Student: What are we starting from?

Tutor: An antibody Fv facing a Barwin domain-containing protein from the Chlorella clade.

The target: MSASADSASPSPPSTPSVGAFASSSSSNNDGKCLNGSEATLVQYLGPVRSTYHFYHPDYNVSTVYCADSFAGKARSWDLEFPWVAYCAPFLGGMTQDKCGKLLRITNASGGMRLIVRVVDSCGNNGMDLDQQSAFNPLDTEGSGYLQGYINLTLELVEC

The starting design: VH: QVQLVQSGAEVKKPGASVKVSCKASGYTKTFLPSHWVRQAPGQRPEWMGWIIPAFGNTKYSQKFQDRVNLTRDTSASTVFMELINLRFEDTAIYYCIRLDGGGPWGQGTLVTVSS VL: EIVLTQSPLSLPVTLGQPASISCRSSQDLQNGDGDNFLNWFQQRPGQSPRRLIYKASNRDSGVPDRFSGSGSGTDFTLRISRVEAEDIGVYYCMQDITGRLTFGQGTRLEIK

The predicted pose of the binder on its target:
Amino acid sequence: MSASADSASPSPPSTPSVGAFASSSSSNNDGKCLNGSEATLVQYLGPVRSTYHFYHPDYNVSTVYCADSFAGKARSWDLEFPWVAYCAPFLGGMTQDKCGKLLRITNASGGMRLIVRVVDSCGNNGMDLDQQSAFNPLDTEGSGYLQGYINLTLELVEC
Amino acid sequence: QVQLVQSGAEVKKPGASVKVSCKASGYTKTFLPSHWVRQAPGQRPEWMGWIIPAFGNTKYSQKFQDRVNLTRDTSASTVFMELINLRFEDTAIYYCIRLDGGGPWGQGTLVTVSS
Amino acid sequence: EIVLTQSPLSLPVTLGQPASISCRSSQDLQNGDGDNFLNWFQQRPGQSPRRLIYKASNRDSGVPDRFSGSGSGTDFTLRISRVEAEDIGVYYCMQDITGRLTFGQGTRLEIK
């Protein structure tokens, strides 16, 4: 089906030939800001390899690299977007002035996009995405956790 | 802690649809998935899908993808599960679940499909 | 699909004695960071499930310390060091490594 399906369709998930509820998560992953507004592109950065980290249930926000950037801010700021640890070489690497910045990331294979907030540093010259809120949604084939990474393109954006 | 409060029990006829709501209170991490499972009498819970309330992203189990639709309200504090073309075997308790904030489950919504 | 198999399915125990429940996964639940994406839930009669353990061995807040989880990869164990009457119910393991959830068959714990 995927090889011969949707000969009239421009993208694979957009033209199901079956019932009204033909499902795909790709139609909702548009890389927009909260409330659906468009992000402003600041700078295209380039390709990056992302691994994962588990921030989810009990990670102490005071232990991340950007912990001081959370001090004195409303807690909703650090809860609005999925978290990423940043250590890519773009923008002069990870420094405190990167804390809180928004990155639009695009899955190399399918055009799925998310916006994530920089909260932490890492050591792999790329990124660590929170596994449940960012890595798994972008890993549309489900094989990335065994491989240990996914390939993404990276943009600095503002909302 | 996070509490998940679901809408009340429903009785439906075969072929109808049902829409169950789940409101999170005391919790603001809307970028994390909200899951839906159901539990038929005497059976293990069965995953139906997830939605990320902040962005509307969804993923569905293959079994339910033709008949389930997950949505959210504009505040992202409430998510909804709609199941269409109901059958007798859809009789179950439907739960919303978060895996953060202590792993809470909603109180459950009994959907009974009977003629 | 990741299949979880629990044993035993029925577990009669004497009050005050230990109990152990096994969960085996058809696929490795350990990610590249070494985290094991296996959870344990307790479902008391007539109630919704309550999470006891996440990431194989981490006890949720408010869960008594007589509950412990262990294991890695494909083999996991929930242990109750001293069973109490309130522990009656069905126990499920659940995996969340890819974001799709699957549950074990459940283990019914009863006082004999």

All structures and outcomes here are computed, not measured. Numbering runs sequentially along each chain; antibody residues are marked heavy or light, and the rest are the target's.

Student: How does it sit?

Tutor: Heavy Phe31 and Phe55 rest against Phe81 and Pro82, and heavy Trp50 against Pro137. The light chain covers Tyr52, Phe54 and Tyr145 and hydrogen-bonds to Gln131 and Gln132.

Student: Is light G32K an upgrade?

Tutor: Yes, a predicted upgrade, and it becomes the parent sequence. The CDR-L1 glycine offers only a backbone hydrogen bond to Tyr52. Lysine keeps that, lies against Thr51 and Tyr52, and bonds to Tyr52's backbone, so its length and polar tip probably both help.

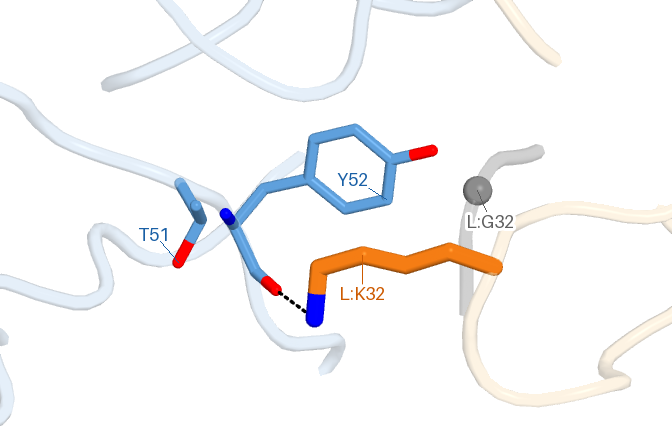
Light G32K beside Thr51 and Tyr52, with the old side chain gray, the new orange and target residues blue. These views use one predicted model apiece and draw its polar contacts as dashes; a bond that most other predictions lack is treated as absent in the text.

Student: Does the heavy F31D+N57Q variant hold onto the target as well?

Tutor: No, it is predicted to hold far less well. Heavy Phe31 in CDR-H1 fills a patch including His56, Leu79, Phe81 and Pro82; aspartate bonds to His56 and otherwise retains only Leu79. In CDR-H2, heavy Gln57 merely grazes Met112, where asparagine packed. Either loss could matter.

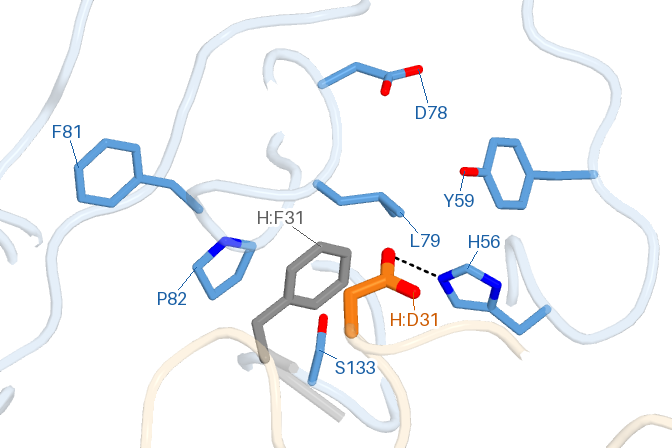
Heavy F31D with His56, Leu79, Phe81 and Pro82.

Student: Does light N31T+K32P weaken binding?

Tutor: Yes, severely, in the prediction. Light Asn31 bonds to Gln131 and, like light Lys32, contacts Tyr52. The variant has no reliable placement. Proline may distort the loop, but I cannot separate the changes.

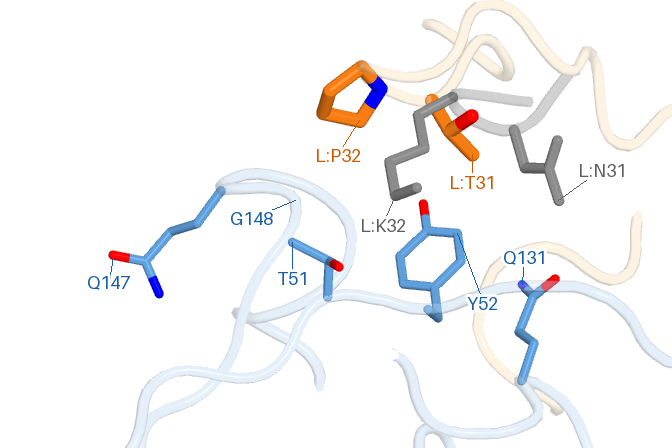
Light N31T+K32P near Thr51, Tyr52 and Gln131.

Student: Tag heavy A54S+D100E: better, worse or tie.

Tutor: A predicted tie, so the parent stays. Heavy Ser54 in CDR-H2 skims Leu34 as alanine does, and Glu80 too. In CDR-H3, the longer heavy Glu100 settles against Pro57, which aspartate only brushes, without evident benefit.

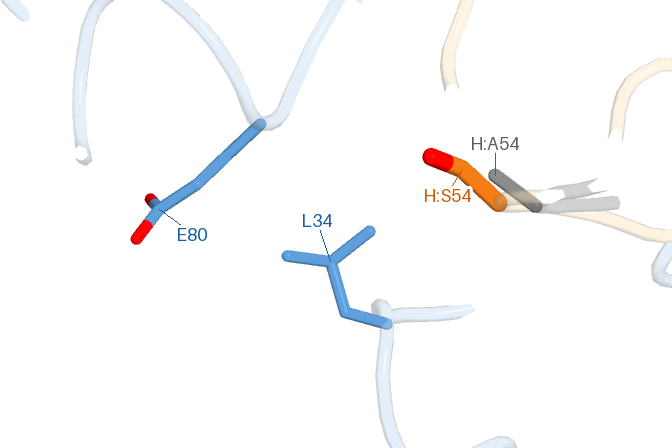
Heavy A54S near Leu34 and Glu80.

Student: Could heavy G26F+Y27Q boost binding?

Tutor: No, predicted binding stays level. Neither residue at heavy 26 steadily reaches the target, and heavy Gln27 gives up tyrosine's contact with Leu79. This edge of CDR-H1 seems tolerant.

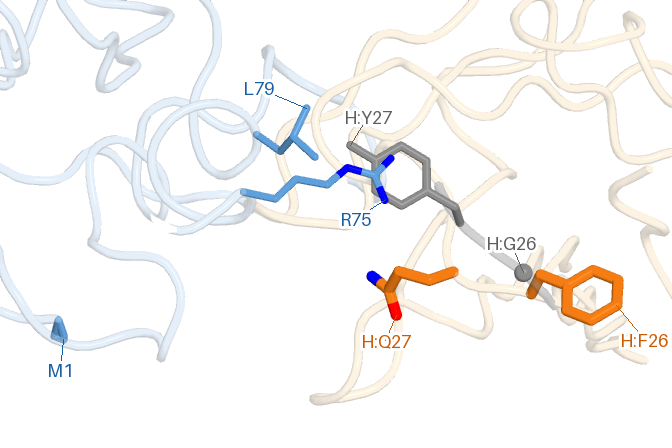
Heavy G26F+Y27Q with Arg75 and Leu79.

Student: Is light I97Q+T98S likely to make the antibody stickier?

Tutor: No, it is predicted to be less sticky. Both original CDR-L3 residues lean on Tyr145 and bond through their backbones to Asn136. Those bonds go, light Ser98 leaves Tyr145, and the antibody shifts. Light Gln97's new bond to Tyr145 apparently cannot compensate.

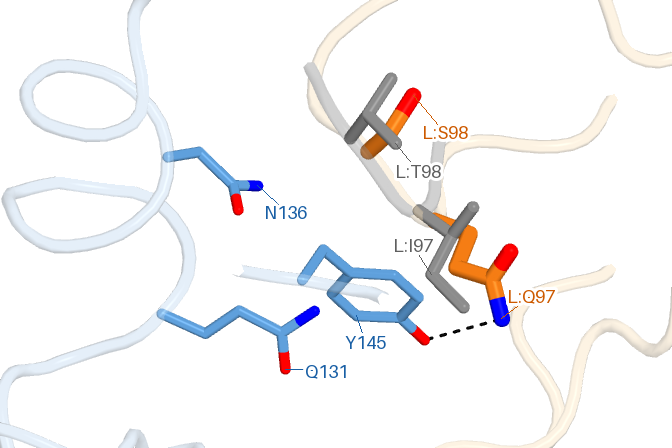
Light I97Q+T98S with Gln131, Asn136 and Tyr145.

Student: Is light D33N+I97Q an upgrade?

Tutor: No, a predicted downgrade. Light 33 trades its hydrogen bond to His53 for one to Tyr52's backbone, and light Gln97 again loses Asn136. The shared glutamine is suspect, though it never appears alone.

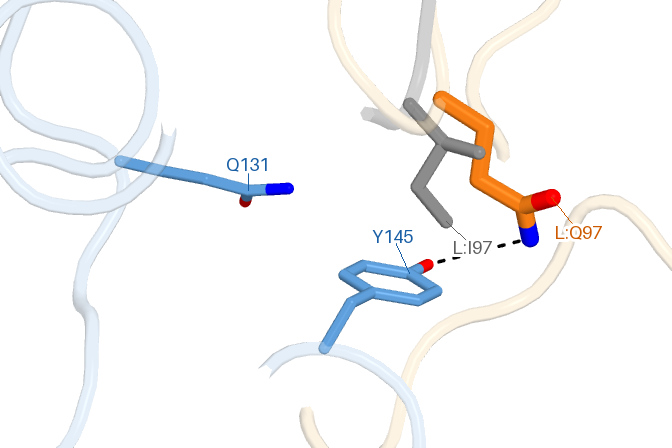
Light I97Q with Gln131 and Tyr145.

Student: Does light Q27Y hold on as well as the parent?

Tutor: No, its modelled hold is weaker. Glutamine only brushes Tyr145 in this parent, while tyrosine presses against Tyr145 and Leu146. But the antibody shifts, breaking backbone bonds from light Asp28 to Tyr145 and light Lys32 to Tyr52. The ring probably unseats CDR-L1.

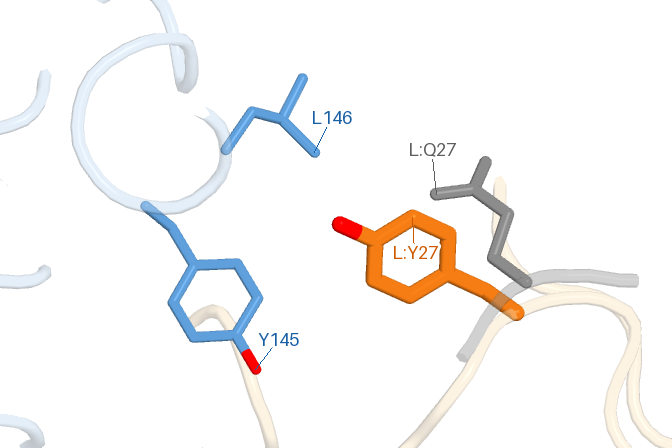
Light Q27Y beside Tyr145 and Leu146.

Student: Does heavy L99Q plus light N31D weaken binding?

Tutor: Yes, predicted binding falls sharply, with no dependable arrangement to inspect. In the parent, heavy Leu99 in CDR-H3 grazes Gln132, and light Asn31 bonds to Gln131. Either change could be responsible.

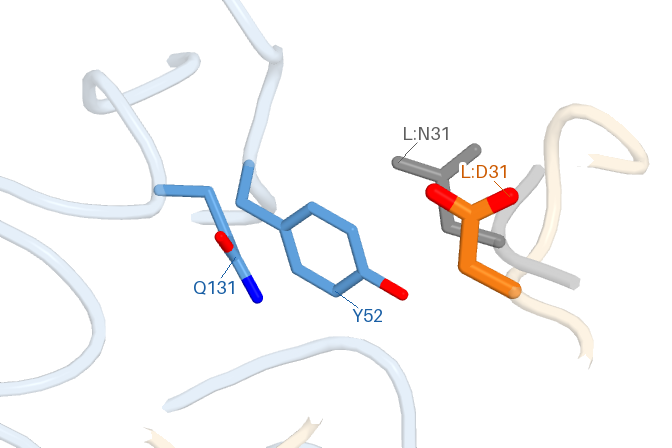
Light N31D with Tyr52 and Gln131.

Student: How would you tag heavy F31D plus light D35W?

Tutor: A predicted tie. Heavy Asp31 hardly engages phenylalanine's patch, but light Trp35 covers Phe54 and His56, where aspartate only skims Phe54. The antibody shifts, and aromatic packing gained in CDR-L1 may offset that lost in CDR-H1.

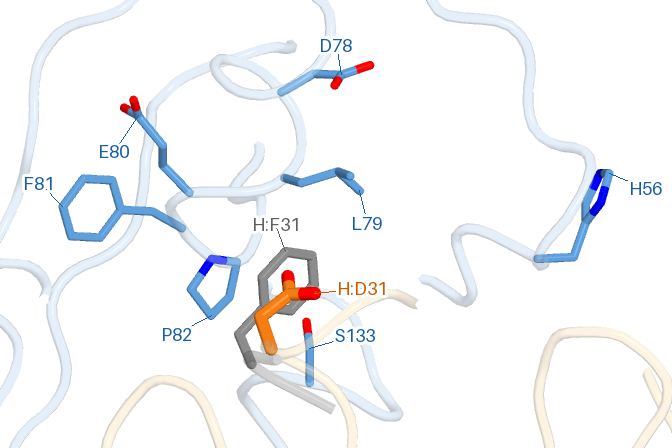
Heavy F31D with His56, Leu79, Phe81 and Pro82.

Student: Could heavy G103S plus light D96W boost binding?

Tutor: Yes, the predicted boost is large, and this becomes the parent. In CDR-L3, light Asp96 hydrogen-bonds to Gln132; tryptophan instead lays its broad ring against Gln132 and Phe54. Heavy 103 makes no steady contact either way, so tryptophan is the likelier cause, though the changes come together.

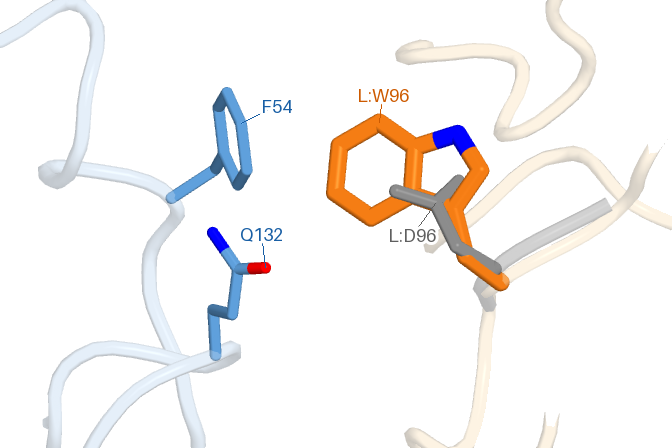
Light D96W with Phe54 and Gln132.

Student: Is heavy L99G plus light D33T likely to be stickier?

Tutor: No, the prediction is less sticky. Light Asp33 bonds to His53 and Phe54's backbone, whereas threonine only rests on Tyr52. The salt bridge from light Lys55 to Asp58 also disappears. Heavy Leu99 has little target contact, but glycine there could loosen its loop.

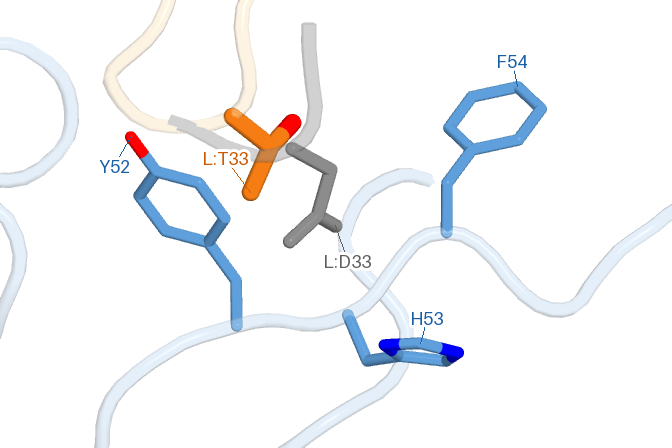
Light D33T with Tyr52, His53 and Phe54.

Student: Is heavy P33L plus light G99A an upgrade?

Tutor: Yes, a predicted upgrade, and the new parent. Heavy Pro33 only brushes Gln132, while leucine reaches the nonpolar ring of Pro137. Light Ala99's methyl meets Asn136, which glycine scarcely reaches. Both plausibly fill gaps. CDR-H2 also gains contacts with Cys33, Met112 and Arg113, although heavy Ile52 leaves Pro137.

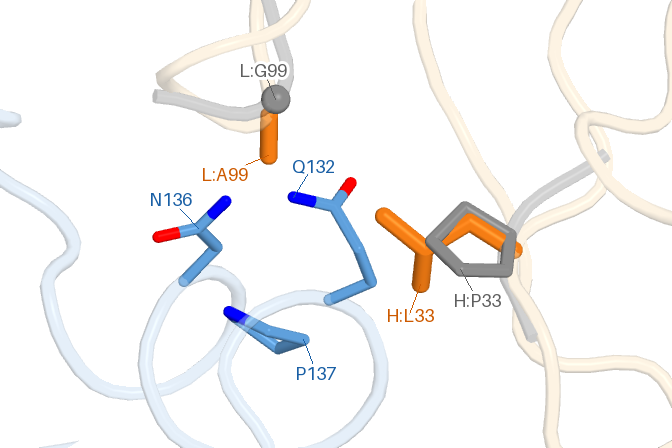
Heavy P33L and light G99A with Gln132, Asn136 and Pro137.

Student: Does heavy F31I plus light T98I hold on as well?

Tutor: Yes, about as well in the prediction, so the parent stays. Heavy Ile31 keeps phenylalanine's contacts except Glu80, suggesting that aromaticity is optional there. Light Ile98 retains Tyr145 and adds Gly142.

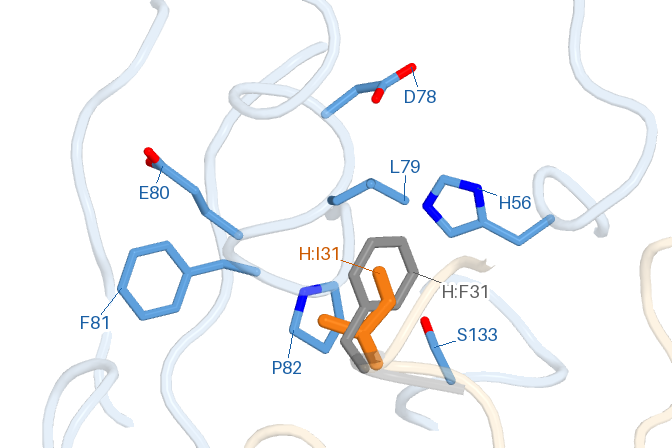
Heavy F31I with His56, Leu79, Glu80, Phe81 and Pro82.

Student: Does heavy K29Y weaken binding?

Tutor: No, predicted binding looks unaffected. Lysine in CDR-H1 touches Leu79; tyrosine adds His56, Asp78 and a hydrogen bond to Tyr59. The contacts do not explain why this brings no gain.

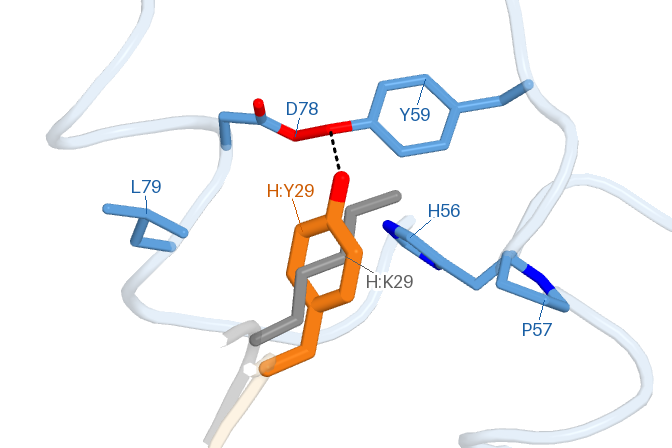
Heavy K29Y with His56, Tyr59, Asp78 and Leu79.

Student: And your tag for light N31D+K32L?

Tutor: A predicted tie. Both positions stay against Tyr52, and light Leu32 keeps the bond from its own backbone. The side-chain bonds to Gln131 and Tyr52 go, as does light Lys55's salt bridge. They seem dispensable in this parent, and light Asp31 is evidently not always disruptive.

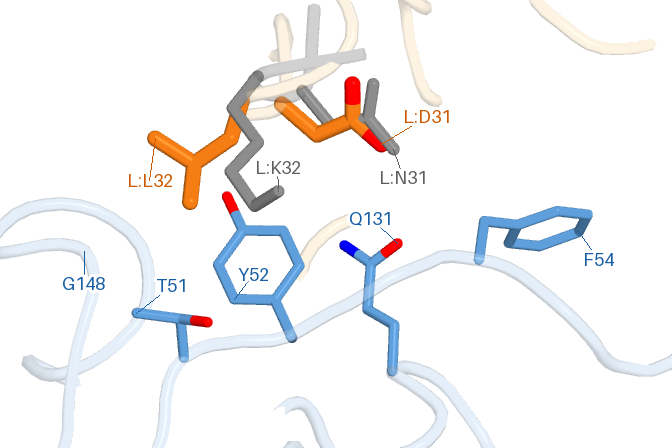
Light N31D+K32L with Tyr52 and Gln131.

Student: Which design is best overall?

Tutor: The one carrying heavy P33L+G103S and light G32K+D96W+G99A. It has a confidently modelled interface and is predicted to bind far better than the start.

Its sequence: VH: QVQLVQSGAEVKKPGASVKVSCKASGYTKTFLLSHWVRQAPGQRPEWMGWIIPAFGNTKYSQKFQDRVNLTRDTSASTVFMELINLRFEDTAIYYCIRLDGGSPWGQGTLVTVSS VL: EIVLTQSPLSLPVTLGQPASISCRSSQDLQNKDGDNFLNWFQQRPGQSPRRLIYKASNRDSGVPDRFSGSGSGTDFTLRISRVEAEDIGVYYCMQWITARLTFGQGTRLEIK

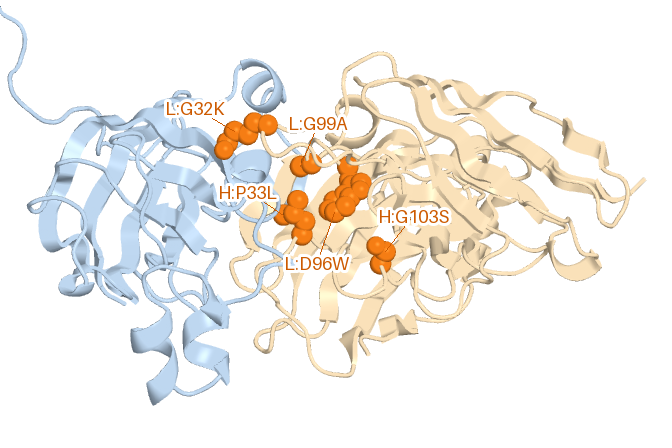
The final complex, with the target pale blue, the antibody pale orange and side chains that differ from the start as orange spheres.

Student: So what does this target want?

Tutor: The predictions favor a side chain that lies along Tyr52 at light 32 and, judging from paired changes, a large aromatic at light 96 against Phe54 and Gln132. Also from pairs, they favor leucine at heavy 33 against Pro137, alanine at light 99 against Asn136, and a hydrophobic heavy 31 against Leu79, Phe81 and Pro82. Aspartate at light 33 for His53 and isoleucine at light 97 for Tyr145 look worth keeping.

They argue against tyrosine at light 27 and, less certainly, against proline at light 32, glutamine at light 97, replacing heavy Leu99 with glycine or glutamine, and aspartate at heavy 31 without compensating packing elsewhere.